Target, the archaeal 6-carboxytetrahydropterin synthase QueD: MFAMREFQFSSAASLDLDEKAMQGHNYELRVVVKGTPDDRGVILDTRIIERIVNREIIAKLDKKNLNEIIPNPTMERISVWIWNKLKPSVKELYEVRVWENRKKGTSVIYRDSG

Starting design, a 75-residue minibinder: GPEIEWEFNPNDPEPVVSVAAAIFNLFKEKGKDPPSSFSLEDLKNPKKALDFIKKYADDVTPSGKNRLRVRLILD

Structure prediction before any mutation:
Amino acid sequence: MFAMREFQFSSAASLDLDEKAMQGHNYELRVVVKGTPDDRGVILDTRIIERIVNREIIAKLDKKNLNEIIPNPTMERISVWIWNKLKPSVKELYEVRVWENRKKGTSVIYRDSG
Amino acid sequence: GPEIEWEFNPNDPEPVVSVAAAIFNLFKEKGKDPPSSFSLEDLKNPKKALDFIKKYADDVTPSGKNRLRVRLILD
């Protein structure tokens, strides 16, 4: 059984070692948890997921310069950083998925099923 | 164990080159030299980058129209 919530944040980043141009990026984030639902069919209250992600991820990345937080902030490194920030508080964490420009359909998924 | 997966348009050279470079750098972070049959310069060429992805990723499958799913196990 899986449950998920999606979030958005916008940040400045320079993403290429060969280019130093700082650009604004719009990211979408999907957080997926896996577990056994309780008697009400709930794995984890989604309000708890939203509170933790807003505090640990959105508040720290939105409207920020990612290069000051995540060295060489590729989508891969952003995904791992998010995973490492959430996993201590969200034991059911299964997957972090990040898109930059969802219209183009490119995404990076970090997953650990244990 | 941990894994990373990409989904992208394989006909778009930008993500193809970027994903190939990411895989190459992940091998380097594990303290392994990348395979000698490919150089980082080779990976700037989208056809060679796609060949690298297909050879060294743990799974490469179509995931829809103009979409490729690429998976790498990290341990």

The site centred on a target strand running from Ser107 to Asp112, flanked by a helix bearing Glu76 and Arg77. The binder's first strand paired with that strand through backbone hydrogen bonds, while its first helix met the target helix. All structures and binding changes described here came from a computational model, and none was measured.

## Variant 1: P2W

Upon P2W, the complex was predicted to form far less readily. Pro2, at the start of the binder's first strand, had rested against target Asp112. Tryptophan kept that contact and reached target Trp83 and Tyr110, while binder Gly1 gained hydrogen bonds to target Ser113. These gains did not explain the result, although proline's rigidity may have been missed.

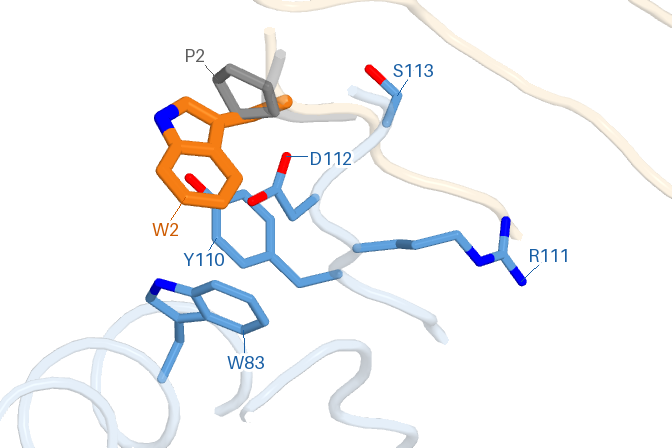
P2W near target Trp83, Tyr110 and Asp112, with the old side chain gray, the new one orange and target residues blue. Each close-up shows one of several predicted models, with close polar atoms joined by dashes; a bond that most other predictions lack is treated as absent in the text.

## Variant 2: E29A

Computationally, the binder carrying E29A bound very unfavorably compared with the incumbent, still the starting design. Glu29, in the binder's first helix, had formed a salt bridge with target Arg77. Alanine could not supply that charge, and the variant had no reliable placement on the target, suggesting that the bridge helped position the helix.

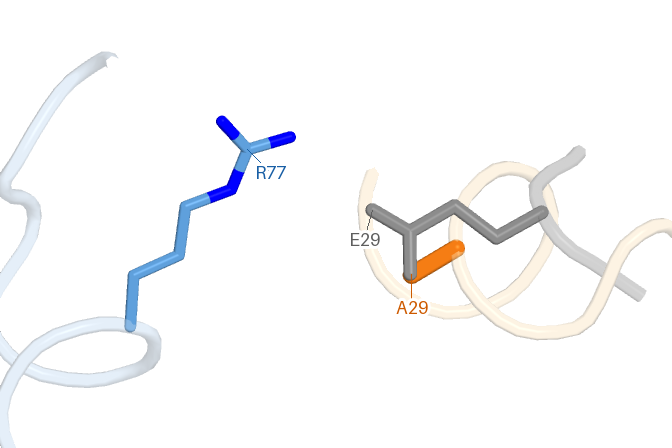
E29A beside target Arg77, overlaid on the earlier design's pose.

## Variant 3: G1S, E3Q, E29K

In the variant with G1S, E3Q and E29K, the predicted interaction was weakened. Ser1, like glycine, only grazed the target. Gln3 kept the backbone hydrogen bond to target Arg111 but lost the salt bridge, and Lys29 gave up the bridge to target Arg77. The missing acids were plausible causes, though neither was isolated. This variant fared less badly than E29A alone, so a complex could evidently be modelled without Glu29.

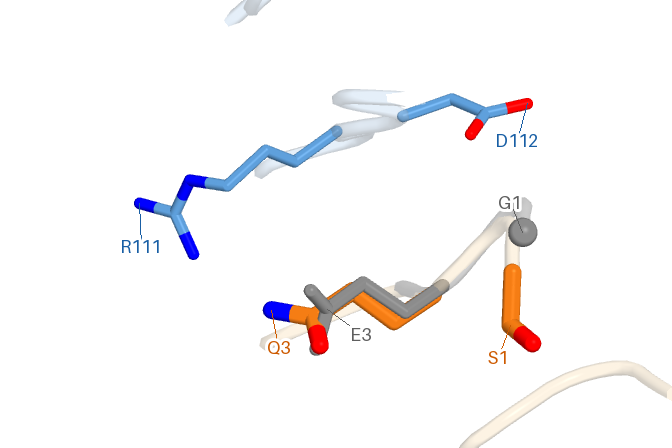
E3Q and G1S near target Arg111 and Asp112.

## Variant 4: E3D, E14L, A22I

With E3D, E14L and A22I installed, the design was expected to be a far inferior binder. It found no dependable pose. Aspartate shortened the side chain that had bridged to target Arg111, and isoleucine added bulk where binder Ala22 had lain against target Glu76. Glu14, in the binder's first helix, had shown no persistent contact. Any of these changes could have contributed.

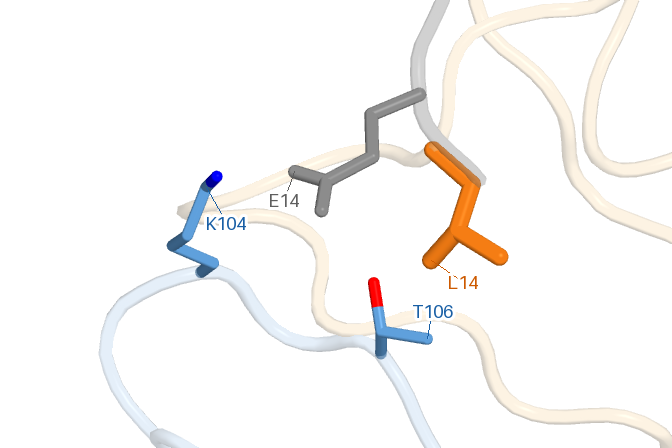
E14L near target Lys104 and Thr106, overlaid on the earlier design's pose.

## Variant 5: E7K, E29P, R67Y

According to the structural model, E7K, E29P and R67Y together sharply decreased binding. The pose became uncertain. Binder Glu7 had paired with target Arg97, which lysine would repel, and binder Arg67 had hydrogen-bonded to the backbone of target Gly105. Pro29 removed the partner of target Arg77 and might also have distorted the binder's helix. Their effects could not be separated.

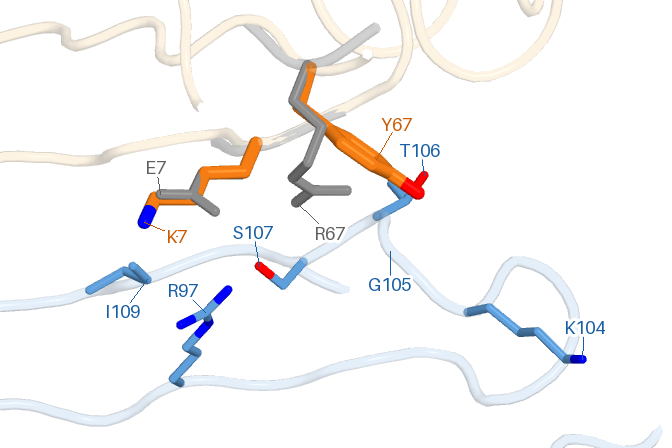
E7K and R67Y near target Arg97, Gly105 and Ser107.

## Variant 6: I4F

Swapping in I4F was predicted to make a much stronger binder. Ile4, on the binder's paired strand, had touched target Glu76 and Val108. Phenylalanine retained those neighbours and extended to Val80 and Tyr110, probably filling the largely hydrophobic space between the target's helix and strand more completely.

Elsewhere, binder Gly1 gained a hydrogen bond to target Ser113, and binder Pro2 and Pro15 met target Tyr110 and Thr106, respectively. Binder Glu3 lost its close packing with target Arg111 but kept the salt bridge. This variant became the incumbent.

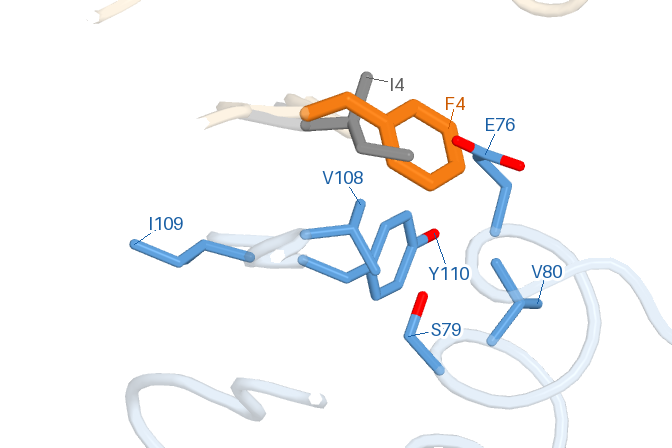
I4F among target Glu76, Val80, Val108 and Tyr110.

## Variant 7: E5K

Upon E5K, the modelled complex formed far less readily. Binder Glu5 had hydrogen-bonded through its backbone to target Ile109, lain against that residue, and formed a salt bridge with target Arg111. With lysine, no trustworthy pose emerged. The likely reason was that an attraction to the arginine had become a repulsion in the middle of the strand pairing.

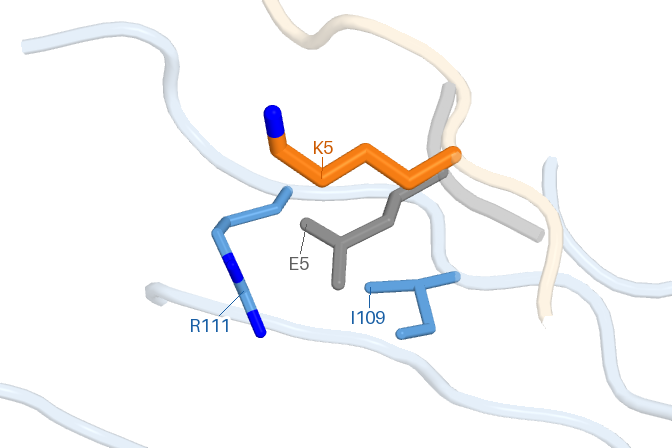
E5K beside target Ile109 and Arg111.

## Variant 8: E7H, A21S, R67M

Computationally, the binder carrying E7H, A21S and R67M bound favorably compared with the incumbent. His7 kept the backbone hydrogen bond to target Ser107 but gave up the salt bridge to target Arg97. Ser21, in the first helix, made a new contact with target Leu17. Met67, on the third strand, still lay against target Gly105 but no longer hydrogen-bonded to it. Binder Phe8 drew back from target Thr106.

The new helix contact, or removing an arginine near a basic part of the target, might have outweighed these losses, but no change was tested alone. All three were carried forward with I4F as the new incumbent.

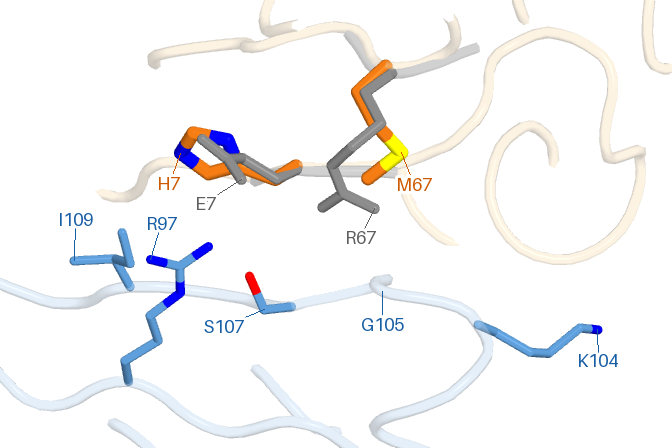
E7H and R67M near target Arg97, Gly105 and Ser107.

## Variant 9: E3R, F4Q, E5V

In the variant with E3R, F4Q and E5V, the computed interaction was greatly weakened. The backbone pairing survived, but neither Arg3 nor Val5 could form a salt bridge with target Arg111, which now had binder Arg69 close by. Gln4 hydrogen-bonded to target Ser79 and the Ile109 backbone while losing target Val80 and Tyr110. New hydrogen bonds apparently did not repay the combined loss of hydrophobic packing and charge pairing.

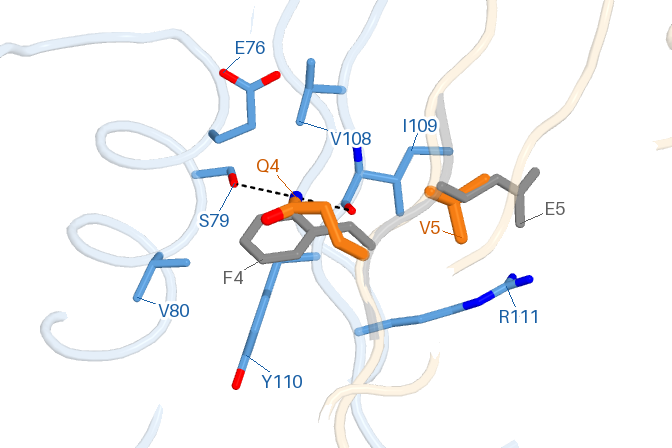
F4Q and E5V near target Ser79, Val80, Ile109, Tyr110 and Arg111.

## Variant 10: P35S

With P35S installed, the design was expected to be a roughly equivalent binder. Neither residue at this binder loop position engaged the target consistently. Binder Pro15 lost its contact with target Thr106 at no evident cost. The incumbent was retained.

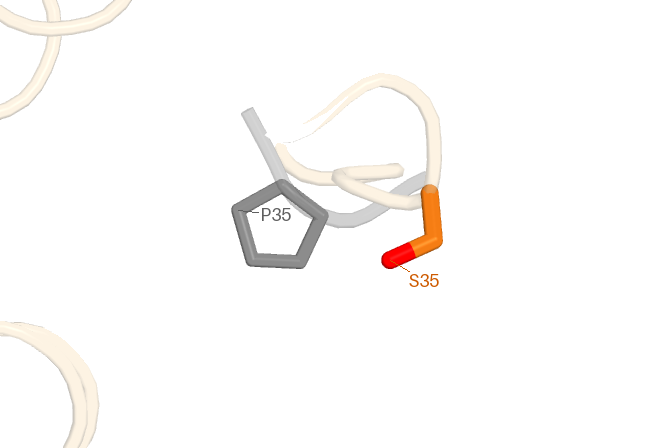
P35S, with the old binder overlaid on the new pose and no target residue close enough to draw.

## Variant 11: V17T, E41A, I73P

According to the structural model, V17T, E41A and I73P together greatly decreased binding. These positions, in the binder's first helix, second helix and third strand, had no lasting target contact before or after, so contacts offered no explanation. Proline lacks the backbone NH used in sheet hydrogen bonds, and it may have disturbed the binder's own fold.

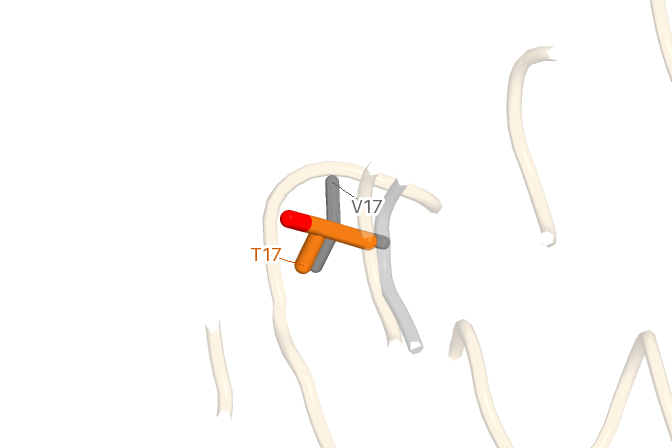
V17T, with no target residue close enough to draw.

## Variant 12: I23M

Swapping in I23M left an about equally good binder in the prediction. Position 23, in the binder's first helix, stayed clear of the target with either hydrophobic side chain. Binder Phe4 lost contact with target Val108 without an apparent penalty. The change was not carried forward.

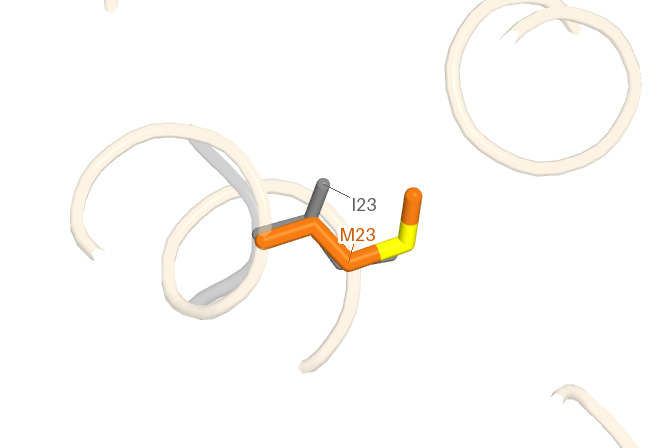
I23M, with no target residue close enough to draw.

## Variant 13: A20G, K48I, D51E

Upon A20G, K48I and D51E, the complex was predicted to form far less readily. Ala20, in the binder's first helix, and Lys48 and Asp51, in its third, had made no stable target contacts, yet the variant could not be placed with confidence. An indirect effect, such as glycine loosening the first helix, was possible but unproven.

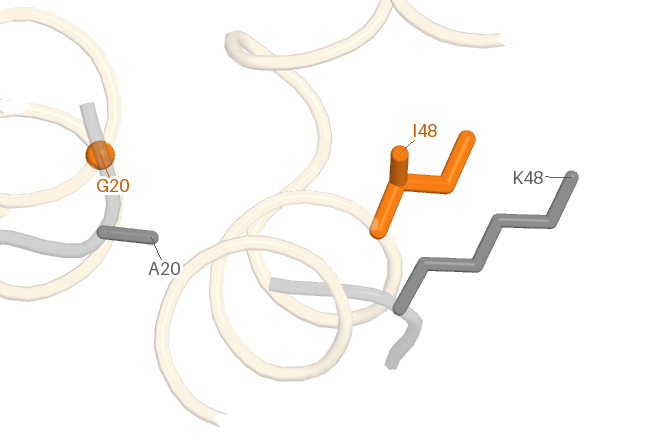
A20G and K48I, with no target residue close enough to draw.

## Variant 14: F8V, K28E, E41A

Computationally, the binder carrying F8V, K28E and E41A bound unfavorably compared with the incumbent. Val8, like phenylalanine, only brushed target Thr106, and helix positions 28 and 41 remained out of contact. The losses appeared elsewhere: the incumbent's salt bridges from Asp12 and Glu14 to target Lys104 disappeared, as did the hydrogen bond from binder Gly1 to target Ser113. The smaller residue at position 8 might have let the following loop shift, though it was not tested alone.

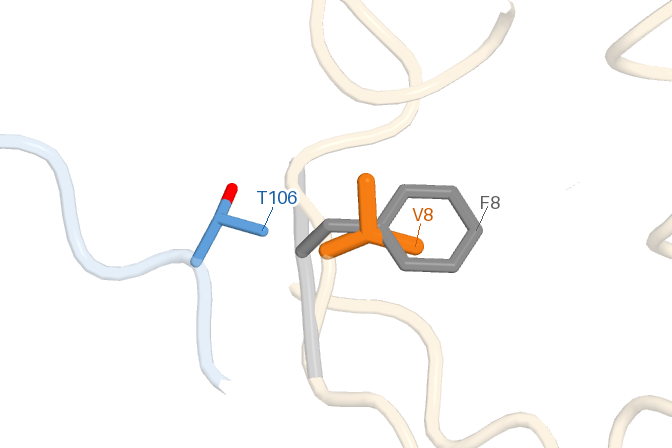
F8V beside target Thr106.

## Variant 15: P15A

In the P15A variant, the predicted interaction was weakened. Pro15, early in the binder's first helix, had rested on target Thr106, which alanine scarcely reached. Binder Phe8 gained contact with that threonine, while binder Pro2 lost target Asp112. Because P35S had shed the Pro15 contact without cost, proline's value may have lain in shaping the start of the helix.

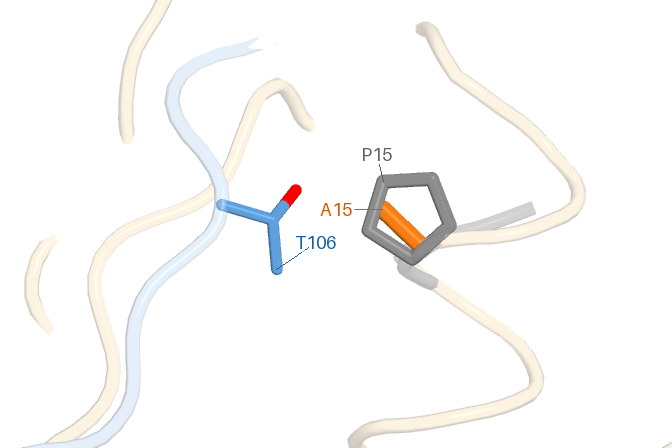
P15A beside target Thr106.

## Variant 16: D12V

With D12V installed, the design was expected to be a far inferior binder. Asp12, in the loop before the binder's first helix, had formed a salt bridge with target Lys104, and valine found no regular partner. Binder Glu14 also lost Lys104, while binder Pro15 and Pro2 lost target Thr106 and Asp112, respectively. The aspartate probably both attracted the lysine and organized the surrounding loop.

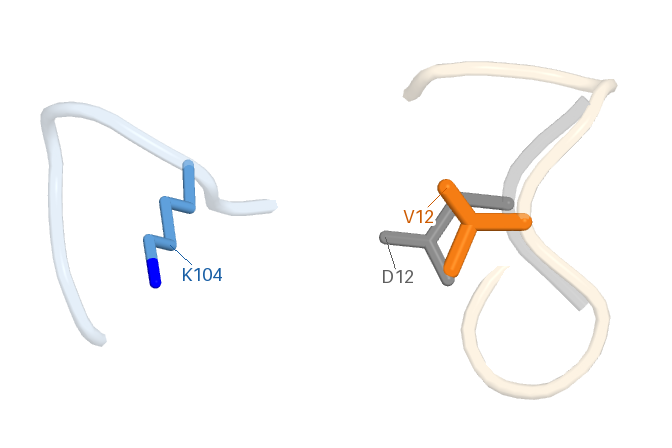
D12V beside target Lys104.

## Variant 17: E5K, H7F, S21A

According to the structural model, E5K, H7F and S21A together sharply decreased binding. No convincing pose remained. Binder His7 had paired with target Ser107 through its backbone, and binder Ser21 had touched target Leu17. Lys5 again replaced an acidic partner of target Arg111. Since E5K alone had been similarly damaging, little could be inferred about the other changes.

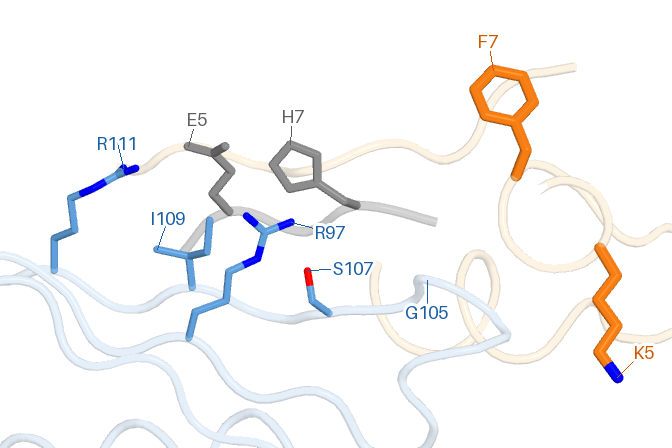
H7F and E5K near target Ser107, Ile109 and Arg111, overlaid on the earlier design's pose.

## The resulting design

The best design was variant 8, carrying I4F, E7H, A21S and R67M. It had a confidently modelled interface and was predicted to bind far better than the starting design.

Its sequence: GPEFEWHFNPNDPEPVVSVASAIFNLFKEKGKDPPSSFSLEDLKNPKKALDFIKKYADDVTPSGKNMLRVRLILD

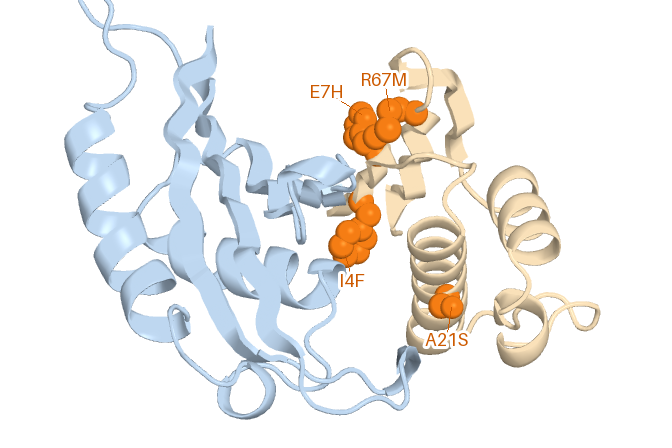
The whole final complex, with the target pale blue, the binder pale orange and side chains that differ from the start as orange spheres.

## What the target wants

The predictions favored a binder strand paired through positions 3, 5 and 7 with the backbone of target Arg111, Ile109 and Ser107. The clearest gain came from a large aromatic side chain at binder position 4, reaching target Val80 and Tyr110. Binder Trp6 and Ala22 lay against target Glu76, though neither was varied alone.

Around this core, the model favored acids facing the target's basic residues: Glu3 and Glu5 at Arg111, Asp12 and Glu14 at Lys104, and Glu29 at Arg77. Single changes supported this at binder positions 5, 12 and 29. The salt bridge to target Arg97 was dispensable, at least when binder His7, Ser21 and Met67 arrived together.

The predictions argued against lysine at binder position 5, valine at 12, alanine at 29, and replacing Pro2 with tryptophan or Pro15 with alanine. They also counselled caution away from the interface, where some single changes were tolerated but combinations placing proline in a strand or glycine in a helix fared very poorly.